Designing a minibinder against a Trebonia STAS domain

The target is a STAS domain-containing protein from Trebonia sp.

Target sequence: MNTDPPSTGSDSLAFSVSREAGYAVLSVAGNIDTGTEQRFRDALASVLAHGAPRIVVDLSRVAFMSSAGVGVLMGVRRVLADAGGSLVLASPHGEVAQVLSITGVAEVIPVAASVADAVAALGS

Starting binder, 65 residues: MYEFSEENKKARKAYKKFIREGRKAKSVEEFREAYRKVAKGFSPKIKRLLPIAVGVYFEIEALFR

Computed backbone of the complex, before any changes:
């Protein structure tokens, strides 16, 4: 049996999901770029398929997000809004935060400084 | 809840103007010229983000067509 090393470079993206009553937190670490954006899409699709009506995406460990990654977030927002739920982004920083601000995405997807603040904002 | 810098707010206003003018462009070259005009007014840091920001516009537009 061969042991393959984990992927590196553009494949360095990690997820964890915390499920609570009425919401889920998807924590993301790494870069969301052309090599990883499909995995980001799949992770959010999985959380949606599990039926969480409210989702927090924790971006505190995300250094880069491609335009396609932002597109994924906008699509998830639409799905949740159609179902009476909501999406909040927590702790974007650096260039990710700047892109969200410049593009106006932060005007339609609430952005919070922390996961705790994002959870407080769910359902608002 | 999340506070964005004054530089980001200015960039947001300029970005909106660029998208509005870019939608009027009748050729790729007209669109690129509108982009260059907006980009000249910003710091190197913001300029580097503008291609990503333009990509976001097109991603969102395709999603909600």
């Amino acid at each position: 049996m061969n042991t393959d090393p984990p992927s590196t470079g553009s494949d360095s993206l990690a997820f964890s999901v915390s499920r609570e009553a009425g919401y889920a937190v998807l924590s993301v670490a790494g870069n969301i770029d052309t090599g990883t954006e499909q995995r980001f899409r799949d992770a959010l699709a999985s959380v949606l398929a599990h039926g969480a009506p409210r989702i927090v995406v924790d971006l505190s460990r995300v250094a880069f997000m491609s335009s396609a990654g932002v597109g994924v977030l906008m699509g998830v927002r639409r799905v949740l809004a159609d179902a009476g739920g909501s999406l909040v982004l927590a702790s974007p920083h650096g260039e990710v935060a700047q892109v969200l601000s410049i593009t106006g995405v932060a005007e339609v997807i609430p952005v919070a400084a922390s996961v705790a603040d994002a959870v407080a904002a769910l359902g608002s | 809840m999340y506070e964005f810098s004054e530089e980001n707010k200015k960039a947001r206003k300029a970005y909106k103007k660029f998208i509005r003018e870019g939608r009027k462009a009748k050729s790729v070259e007209e669109f690129r010229e509108a982009y260059r005009k907006v980009a000249k007014g910003f710091s190197p840091k913001i300029k580097r983000l503008l291609p990503i920001a333009v990509g976001v516009y097109f991603e969102i537009e395709a999603l909600f067509r």

The site is mostly helical. The target offers nonpolar side chains at Phe64, Val70, Met74, Val99 and Ile102, small residues at Ser67, Ala68, Gly71 and Gly75, and charges at Arg78, Glu95 and Glu107. The starting binder meets it mainly through its opening loop and its first and third helices. All structures and outcomes here are computed, and none was measured in an experiment.

1. Q: Would Arg12Leu + Gly55Leu be predicted to bind better or worse than the starting design?
A: Far worse. In the binder's first helix, Arg12 forms a salt bridge with target Glu107 and a hydrogen bond to the backbone of Thr103, and a leucine side chain can do neither. Binder Gly55 grazes target Ser67, where added bulk may not fit. The mutant has no reliable modelled placement, so these reasons are inferences.

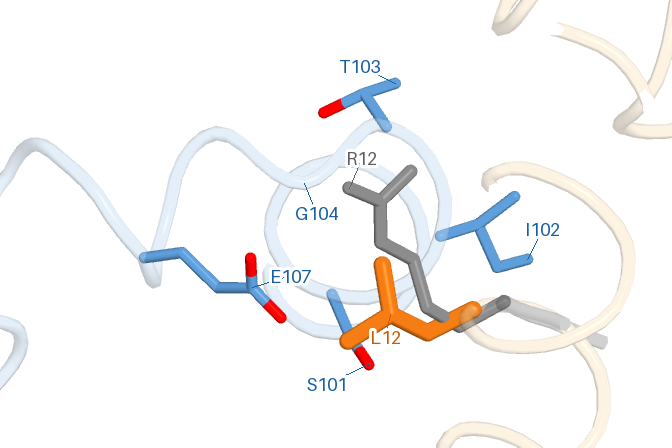
Arg12Leu, with the old side chain gray, the new one orange, and target residues including Ile102, Thr103 and Glu107 blue. These views use one predicted model apiece and draw its polar contacts as dashes; some don't hold up in repeat predictions, and the text doesn't count them.

2. Q: Is the Arg12Tyr + Tyr15Met version expected to be a better binder than the start?
A: No, it is predicted to be poorer, and its position on the target is uncertain. Tyrosine lacks the charge that pairs with target Glu107, while methionine removes the ring resting against target Ile102 and Thr103. Either loss could matter.

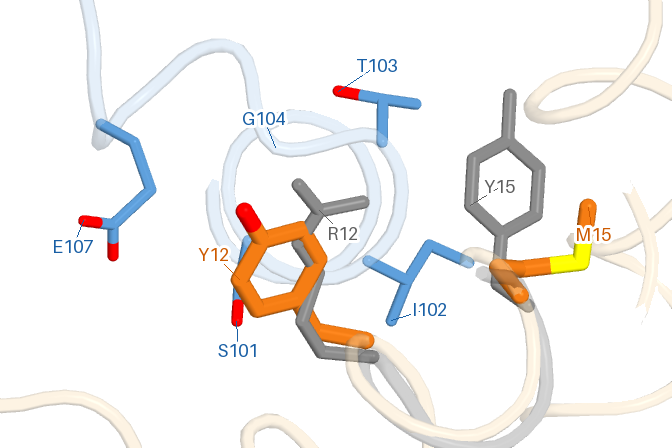
Arg12Tyr + Tyr15Met beside target Ile102, Thr103 and Glu107.

3. Q: Gain, loss or no change from Phe4Trp + Tyr15Ile + Leu49Asp + Glu59Leu?
A: A large predicted loss, with no dependable structure of the complex. Binder Leu49 lies against target Glu95, Gln98 and Val99, so aspartate would replace nonpolar packing with a negative charge beside another. That is a plausible cost, though the other substitutions also alter interface residues.

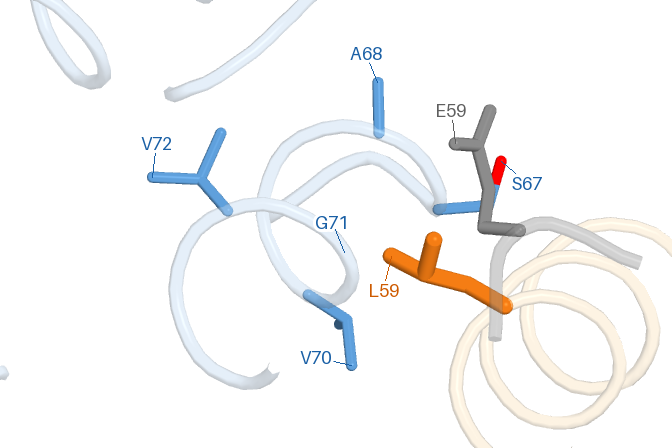
Glu59Leu, overlaid on the earlier pose, near target Ser67, Ala68 and Gly71.

4. Q: Would Arg12Tyr + Arg48Glu + Val56Leu + Ile60Arg strengthen or weaken modelled binding?
A: It greatly weakens modelled binding. Binder Arg12 and Arg48 pair with target Glu107 and Glu95, and neither replacement can keep its salt bridge. The mutant also enlarges Val56 near target Val70 and puts a charge where Ile60 meets target Met74. No clear bound arrangement emerges to show which matters most.

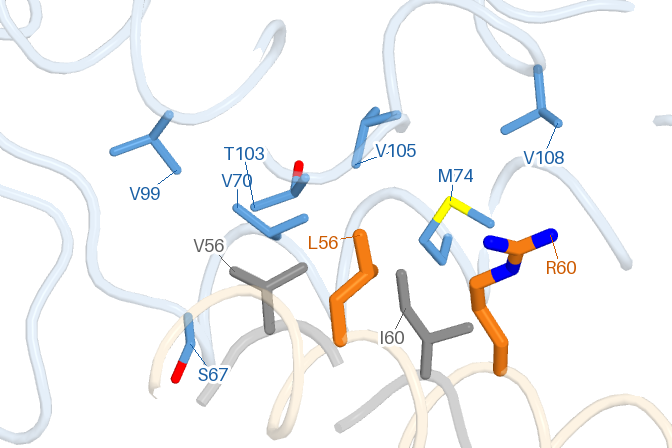
Val56Leu + Ile60Arg with target Ser67, Val70, Met74 and Thr103.

5. Q: Does Tyr15Arg + Leu63Met make a better predicted binder?
A: No, the prediction is much poorer, and the docking is unsettled. Arginine brings a charge to the spot where the binder's Tyr15 ring covers target Ile102, probably a poor match. Methionine is nonpolar but more flexible than Leu63, and may sit less snugly against target Met74 and Gly75.

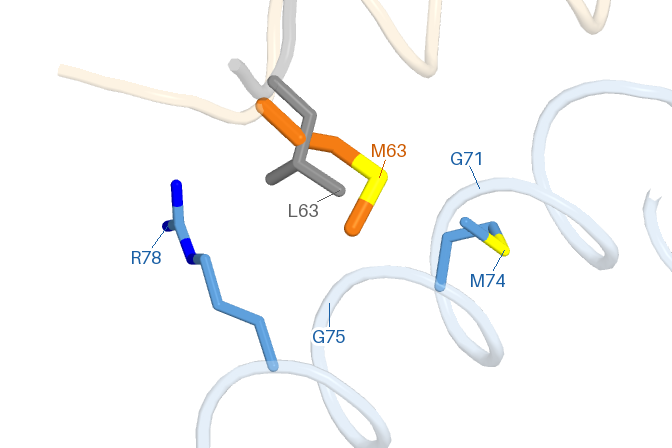
Leu63Met, placed on the earlier pose, by target Met74, Gly75 and Arg78.

6. Q: Is Phe4Tyr + Val56Phe a gain, a loss or neither?
A: A large computed loss. In the binder's third helix, Val56 nestles among target Ser67, Val70 and Thr103, a space that may be too small for a ring. Tyrosine adds a hydroxyl where Phe4 meets target Ala97, Ser101 and Ala106. Without a trustworthy mutant complex, crowding remains a guess.

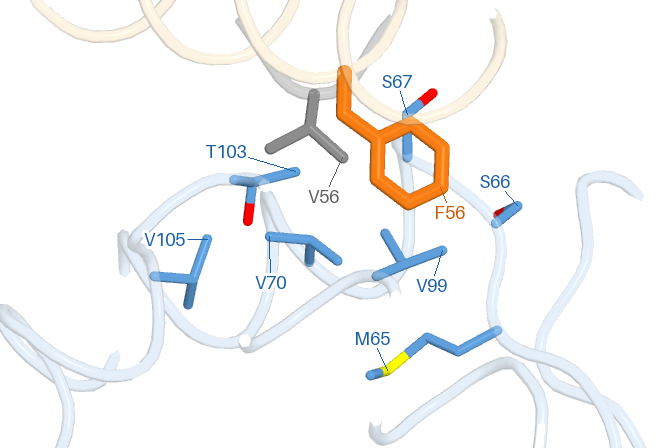
Val56Phe among target Ser67, Val70, Val99 and Thr103.

7. Q: Would Phe4Ile + Leu49Tyr + Ile52Phe + Leu63Glu be expected to bind better or worse?
A: Far worse, and the model cannot place it securely. Binder Leu49 and Ile52 both touch target Val99, and two aromatic replacements may crowd that area. Glutamate also puts a charge where Leu63 has nonpolar contact with target Met74.

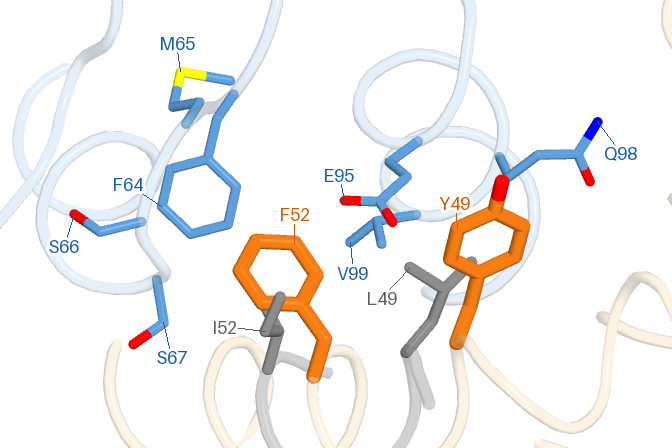
Leu49Tyr + Ile52Phe near target Phe64, Glu95, Gln98 and Val99.

8. Q: Does Arg48Gln + Glu59Phe improve on the best design so far?
A: No, predicted binding is much weaker, with no convincing placement. Neutral glutamine cannot reproduce the salt bridge from binder Arg48 to target Glu95. Binder Glu59 lies over target Ser67 and Ala68, small residues that may offer a phenyl ring little shelter.

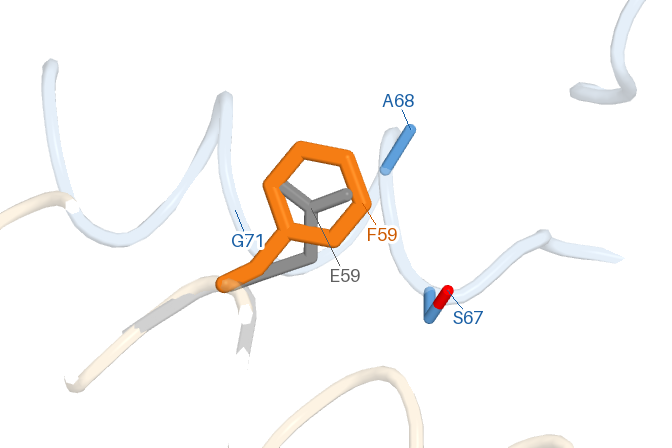
Glu59Phe opposite target Ser67, Ala68 and Gly71.

9. Q: Gain, loss or no change from Tyr2Ile + Arg12Asp + Arg48His + Ile60Leu?
A: A large predicted loss. Aspartate would face target Glu107 with a like charge, and mostly neutral histidine is a weak partner for target Glu95. Isoleucine also lacks the hydroxyl of binder Tyr2, which hydrogen bonds to the target's Pro92 backbone. The mutant complex is too uncertain to confirm these explanations.

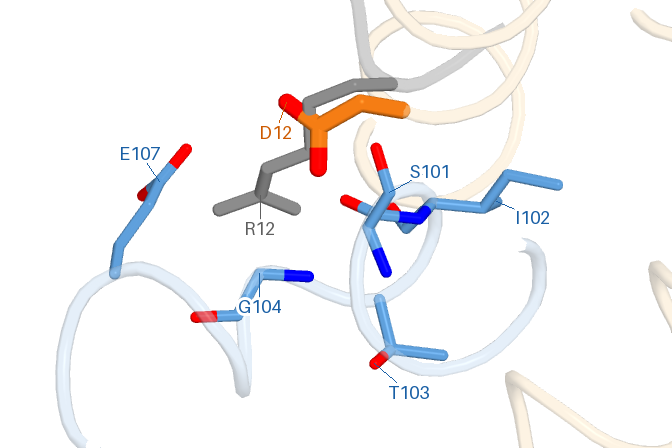
Arg12Asp, superimposed on the earlier pose, near target Thr103 and Glu107.

10. Q: Would Asn8Ile + Glu33Lys be predicted to bind better or worse?
A: Better, and both substitutions are carried forward. In the binder's first helix, Asn8 touches target Gln98, whereas Ile8 also reaches Ile102. Binder Leu49 gains contact with that same isoleucine as Ile46 loses it. Lys33, in the second helix, has no lasting target contact, so the new nonpolar packing is the likelier cause, although neither substitution is tested alone.

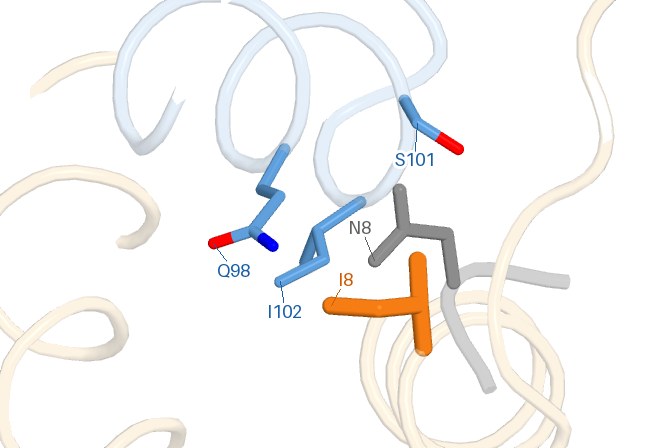
Asn8Ile beside target Gln98, Ser101 and Ile102.

11. Q: Does adding Phe4Leu + Lys45Tyr + Ile52Phe + Glu59Gln improve this design?
A: No, it is a far poorer binder in the prediction and finds no definite position. Binder Ile52 fits against target Phe64, Ser67 and Val99, where a ring may again be too large. The changes at binder Phe4 and Glu59 also affect contacts, while Lys45 only brushes target Gln98.

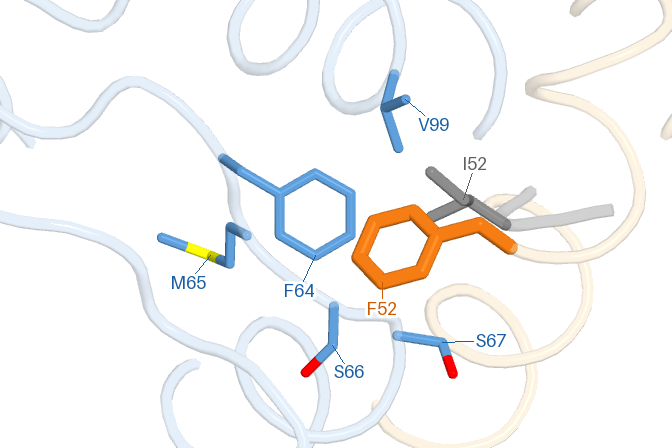
Ile52Phe, overlaid on the earlier pose, with target Phe64, Ser67 and Val99.

12. Q: Is Arg12Glu + Lys45Leu + Glu59Pro + Phe64Tyr a gain, a loss or neither?
A: A large computed loss, leaving the bound geometry unresolved. Glutamate at binder position 12 reverses the charge facing target Glu107. Proline lacks the backbone hydrogen a helix needs, so it could distort the third helix where it crosses target Ser67, Ala68 and Gly71.

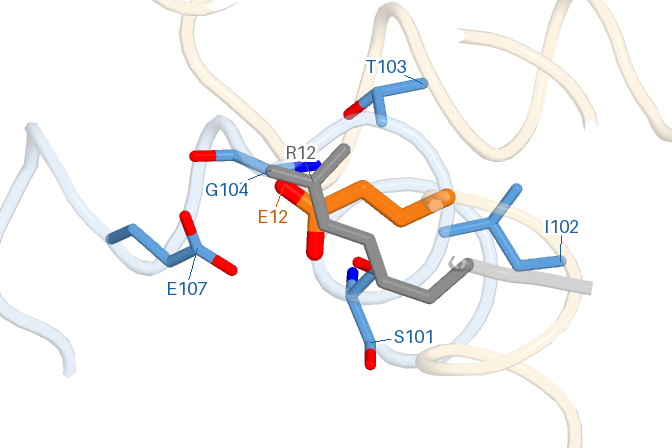
Arg12Glu, placed on the earlier pose, by target Ile102, Gly104 and Glu107.

13. Q: Would Ile8Leu + Ile52Met + Ile60Leu + Leu63Arg raise or lower predicted affinity?
A: It lowers predicted affinity sharply. The new leucines keep their predecessors' partners, and Met52 still reaches target Phe64 and Val99. Arg63, however, gives up target Met74, Gly75 and a backbone hydrogen bond to Arg78. It instead touches target Gly71 and pairs with Glu37, close to the like charge of Arg41. That exchange seems the likeliest cost.

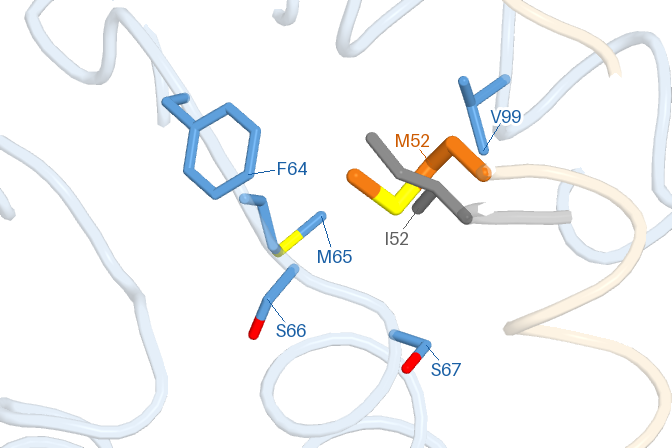
Ile52Met near target Phe64, Ser66 and Val99.

14. Q: Is Met1Ser + Tyr15Phe + Arg36Asp + Lys45Arg expected to outdo the best design so far?
A: Yes, it is the better predicted binder, and all four substitutions stay. Phe15 keeps the ring against target Ile102 and Thr103, and dropping the hydroxyl may suit that largely nonpolar patch. Binder Ser1 and Asp36 make no persistent target contact, and Arg45 merely skims target Gln98. The contacts do not clearly explain the gain.

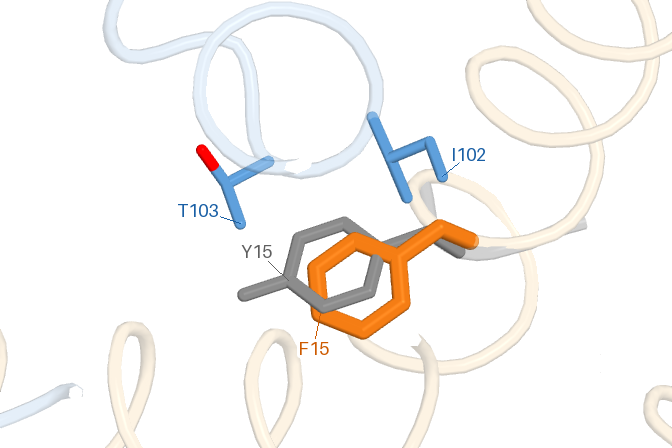
Tyr15Phe against target Ile102 and Thr103.

15. Q: Gain, loss or no change from Glu59Ala + Phe64Met?
A: A large predicted loss. Binder Glu59 rests on target Ser67 and Ala68, but alanine hardly reaches the surface. Binder Phe64 leans on target Arg78, which methionine only grazes. Thinner packing along the third helix probably accounts for the decline.

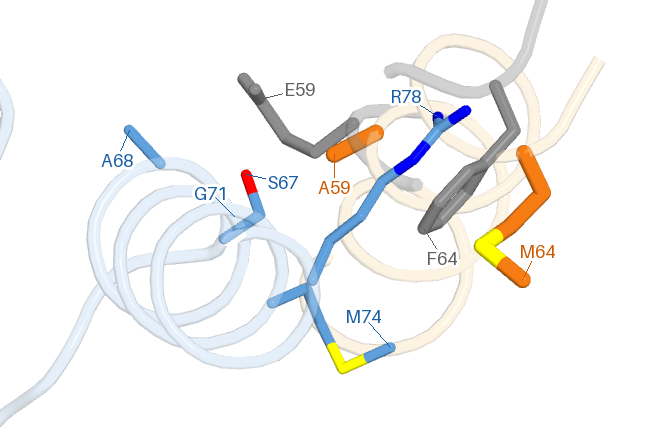
Glu59Ala + Phe64Met with target Ser67, Ala68 and Arg78.

16. Q: Would Tyr2Leu + Phe4Met + Ile19Thr + Tyr57Phe be expected to bind better or worse?
A: Better, and all four are retained. By this stage the binder's Tyr2 and Phe4 have no stable hold on the target. Leu2 now packs against target Ala97, Ser101 and Val111, and Met4 against Ser101, suggesting that this pair seats the opening loop better. Binder Phe42 also gains target Ile102. Thr19 and Phe57 make no steady target contact but could help indirectly.

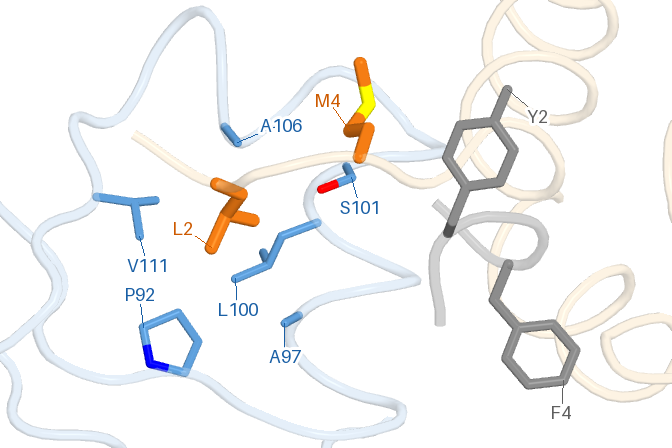
Tyr2Leu + Phe4Met, with the old binder overlaid on the new pose, near target Ala97, Ser101 and Val111.

17. Q: Is the Ala11Gln + Arg12Glu + Ile52Glu + Glu59Arg version a better predicted binder?
A: No, a much poorer one, with no credible docked structure. Glu52 would put a charge against the target's nonpolar Phe64 and Val99, and Glu12 would probably repel target Glu107. Glutamine also adds polar bulk where binder Ala11 meets target Ile102.

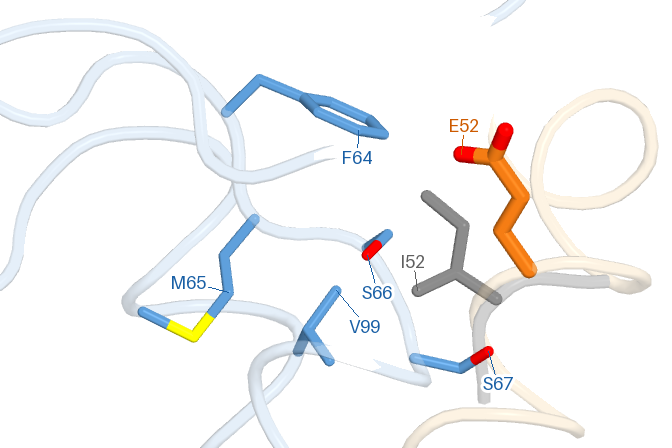
Ile52Glu, superimposed on the earlier pose, beside target Phe64 and Val99.

18. Q: Is Phe42Ile + Leu49Phe + Val56Ile + Phe64Leu a gain, a loss or neither?
A: A large computed loss. Binder position 42 loses target Ile102, and position 64 loses its faint touch on target Arg78. Phe49 and Ile56 keep the same partners, but binder Ile52 parts from target Val99. Every replacement is nonpolar, which suggests that shape matters as well as hydrophobicity.

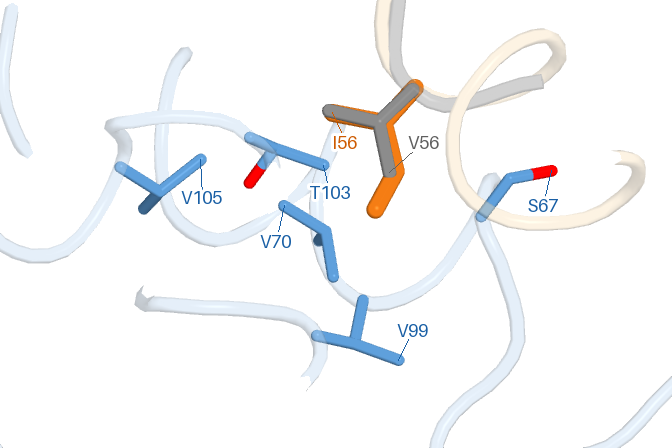
Val56Ile among target Ser67, Val70 and Thr103.

19. Q: Would Ala11Phe + Phe42His + Gly55Leu + Leu63Phe be predicted to bind better or worse?
A: Far worse. The binder gains bulk at positions 11, 55 and 63, facing target Ile102, Ser67 and Gly75 respectively, which may hold the surfaces apart. Histidine is also a more polar neighbour for target Ile102 than binder Phe42. The mutant's placement is too doubtful to separate these effects.

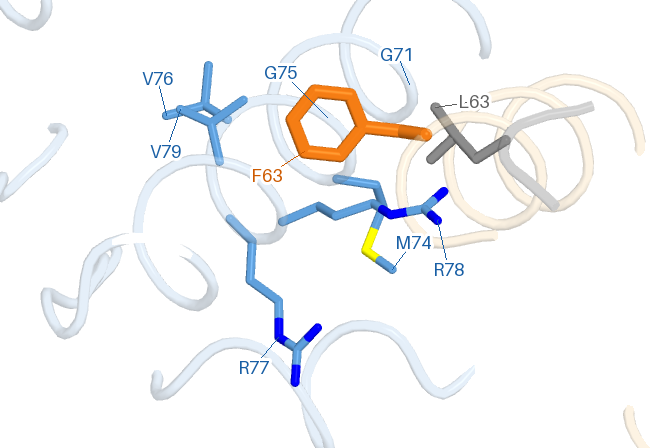
Leu63Phe, overlaid on the earlier pose, near target Met74, Gly75 and Arg78.

The best design overall is mutant 16, predicted to bind far better than the start and modelled with a confident interface. It combines Asn8Ile + Glu33Lys, Met1Ser + Tyr15Phe + Arg36Asp + Lys45Arg, and Tyr2Leu + Phe4Met + Ile19Thr + Tyr57Phe.

Final sequence: SLEMSEEIKKARKAFKKFTREGRKAKSVEEFRKAYDKVAKGFSPRIKRLLPIAVGVFFEIEALFR

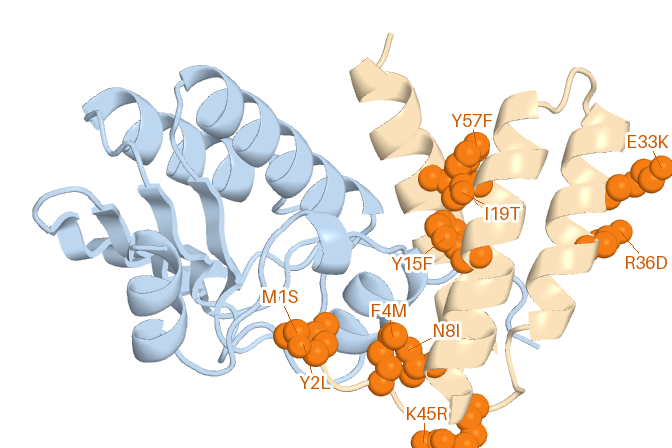
The final complex, with the target pale blue, the binder pale orange and side chains that differ from the start shown as orange spheres.

What does this target want from a binder? Every mutant combines substitutions, so preferences at single positions are inferred. The predictions favor a nonpolar cover for target Ile102, made from binder Ile8, a small Ala11, and rings at positions 15 and 42. In the opening loop they favor Leu2 together with Met4 near target Ser101. They also favor keeping binder Arg12 and Arg48 opposite target Glu107 and Glu95, since every mutant replacing either arginine fares worse.

Along the third helix, the predictions favor the original aliphatic side chains: Leu49 and Ile52 on target Val99, Val56 on target Val70, and Ile60 and Leu63 on target Met74. Binder Glu59 and Phe64 are also best retained. The changes to avoid, by these predictions, are acids facing the target's glutamates, charges in the nonpolar contacts, proline within the third helix, and extra bulk at binder positions 11, 49, 52, 55, 56 and 63.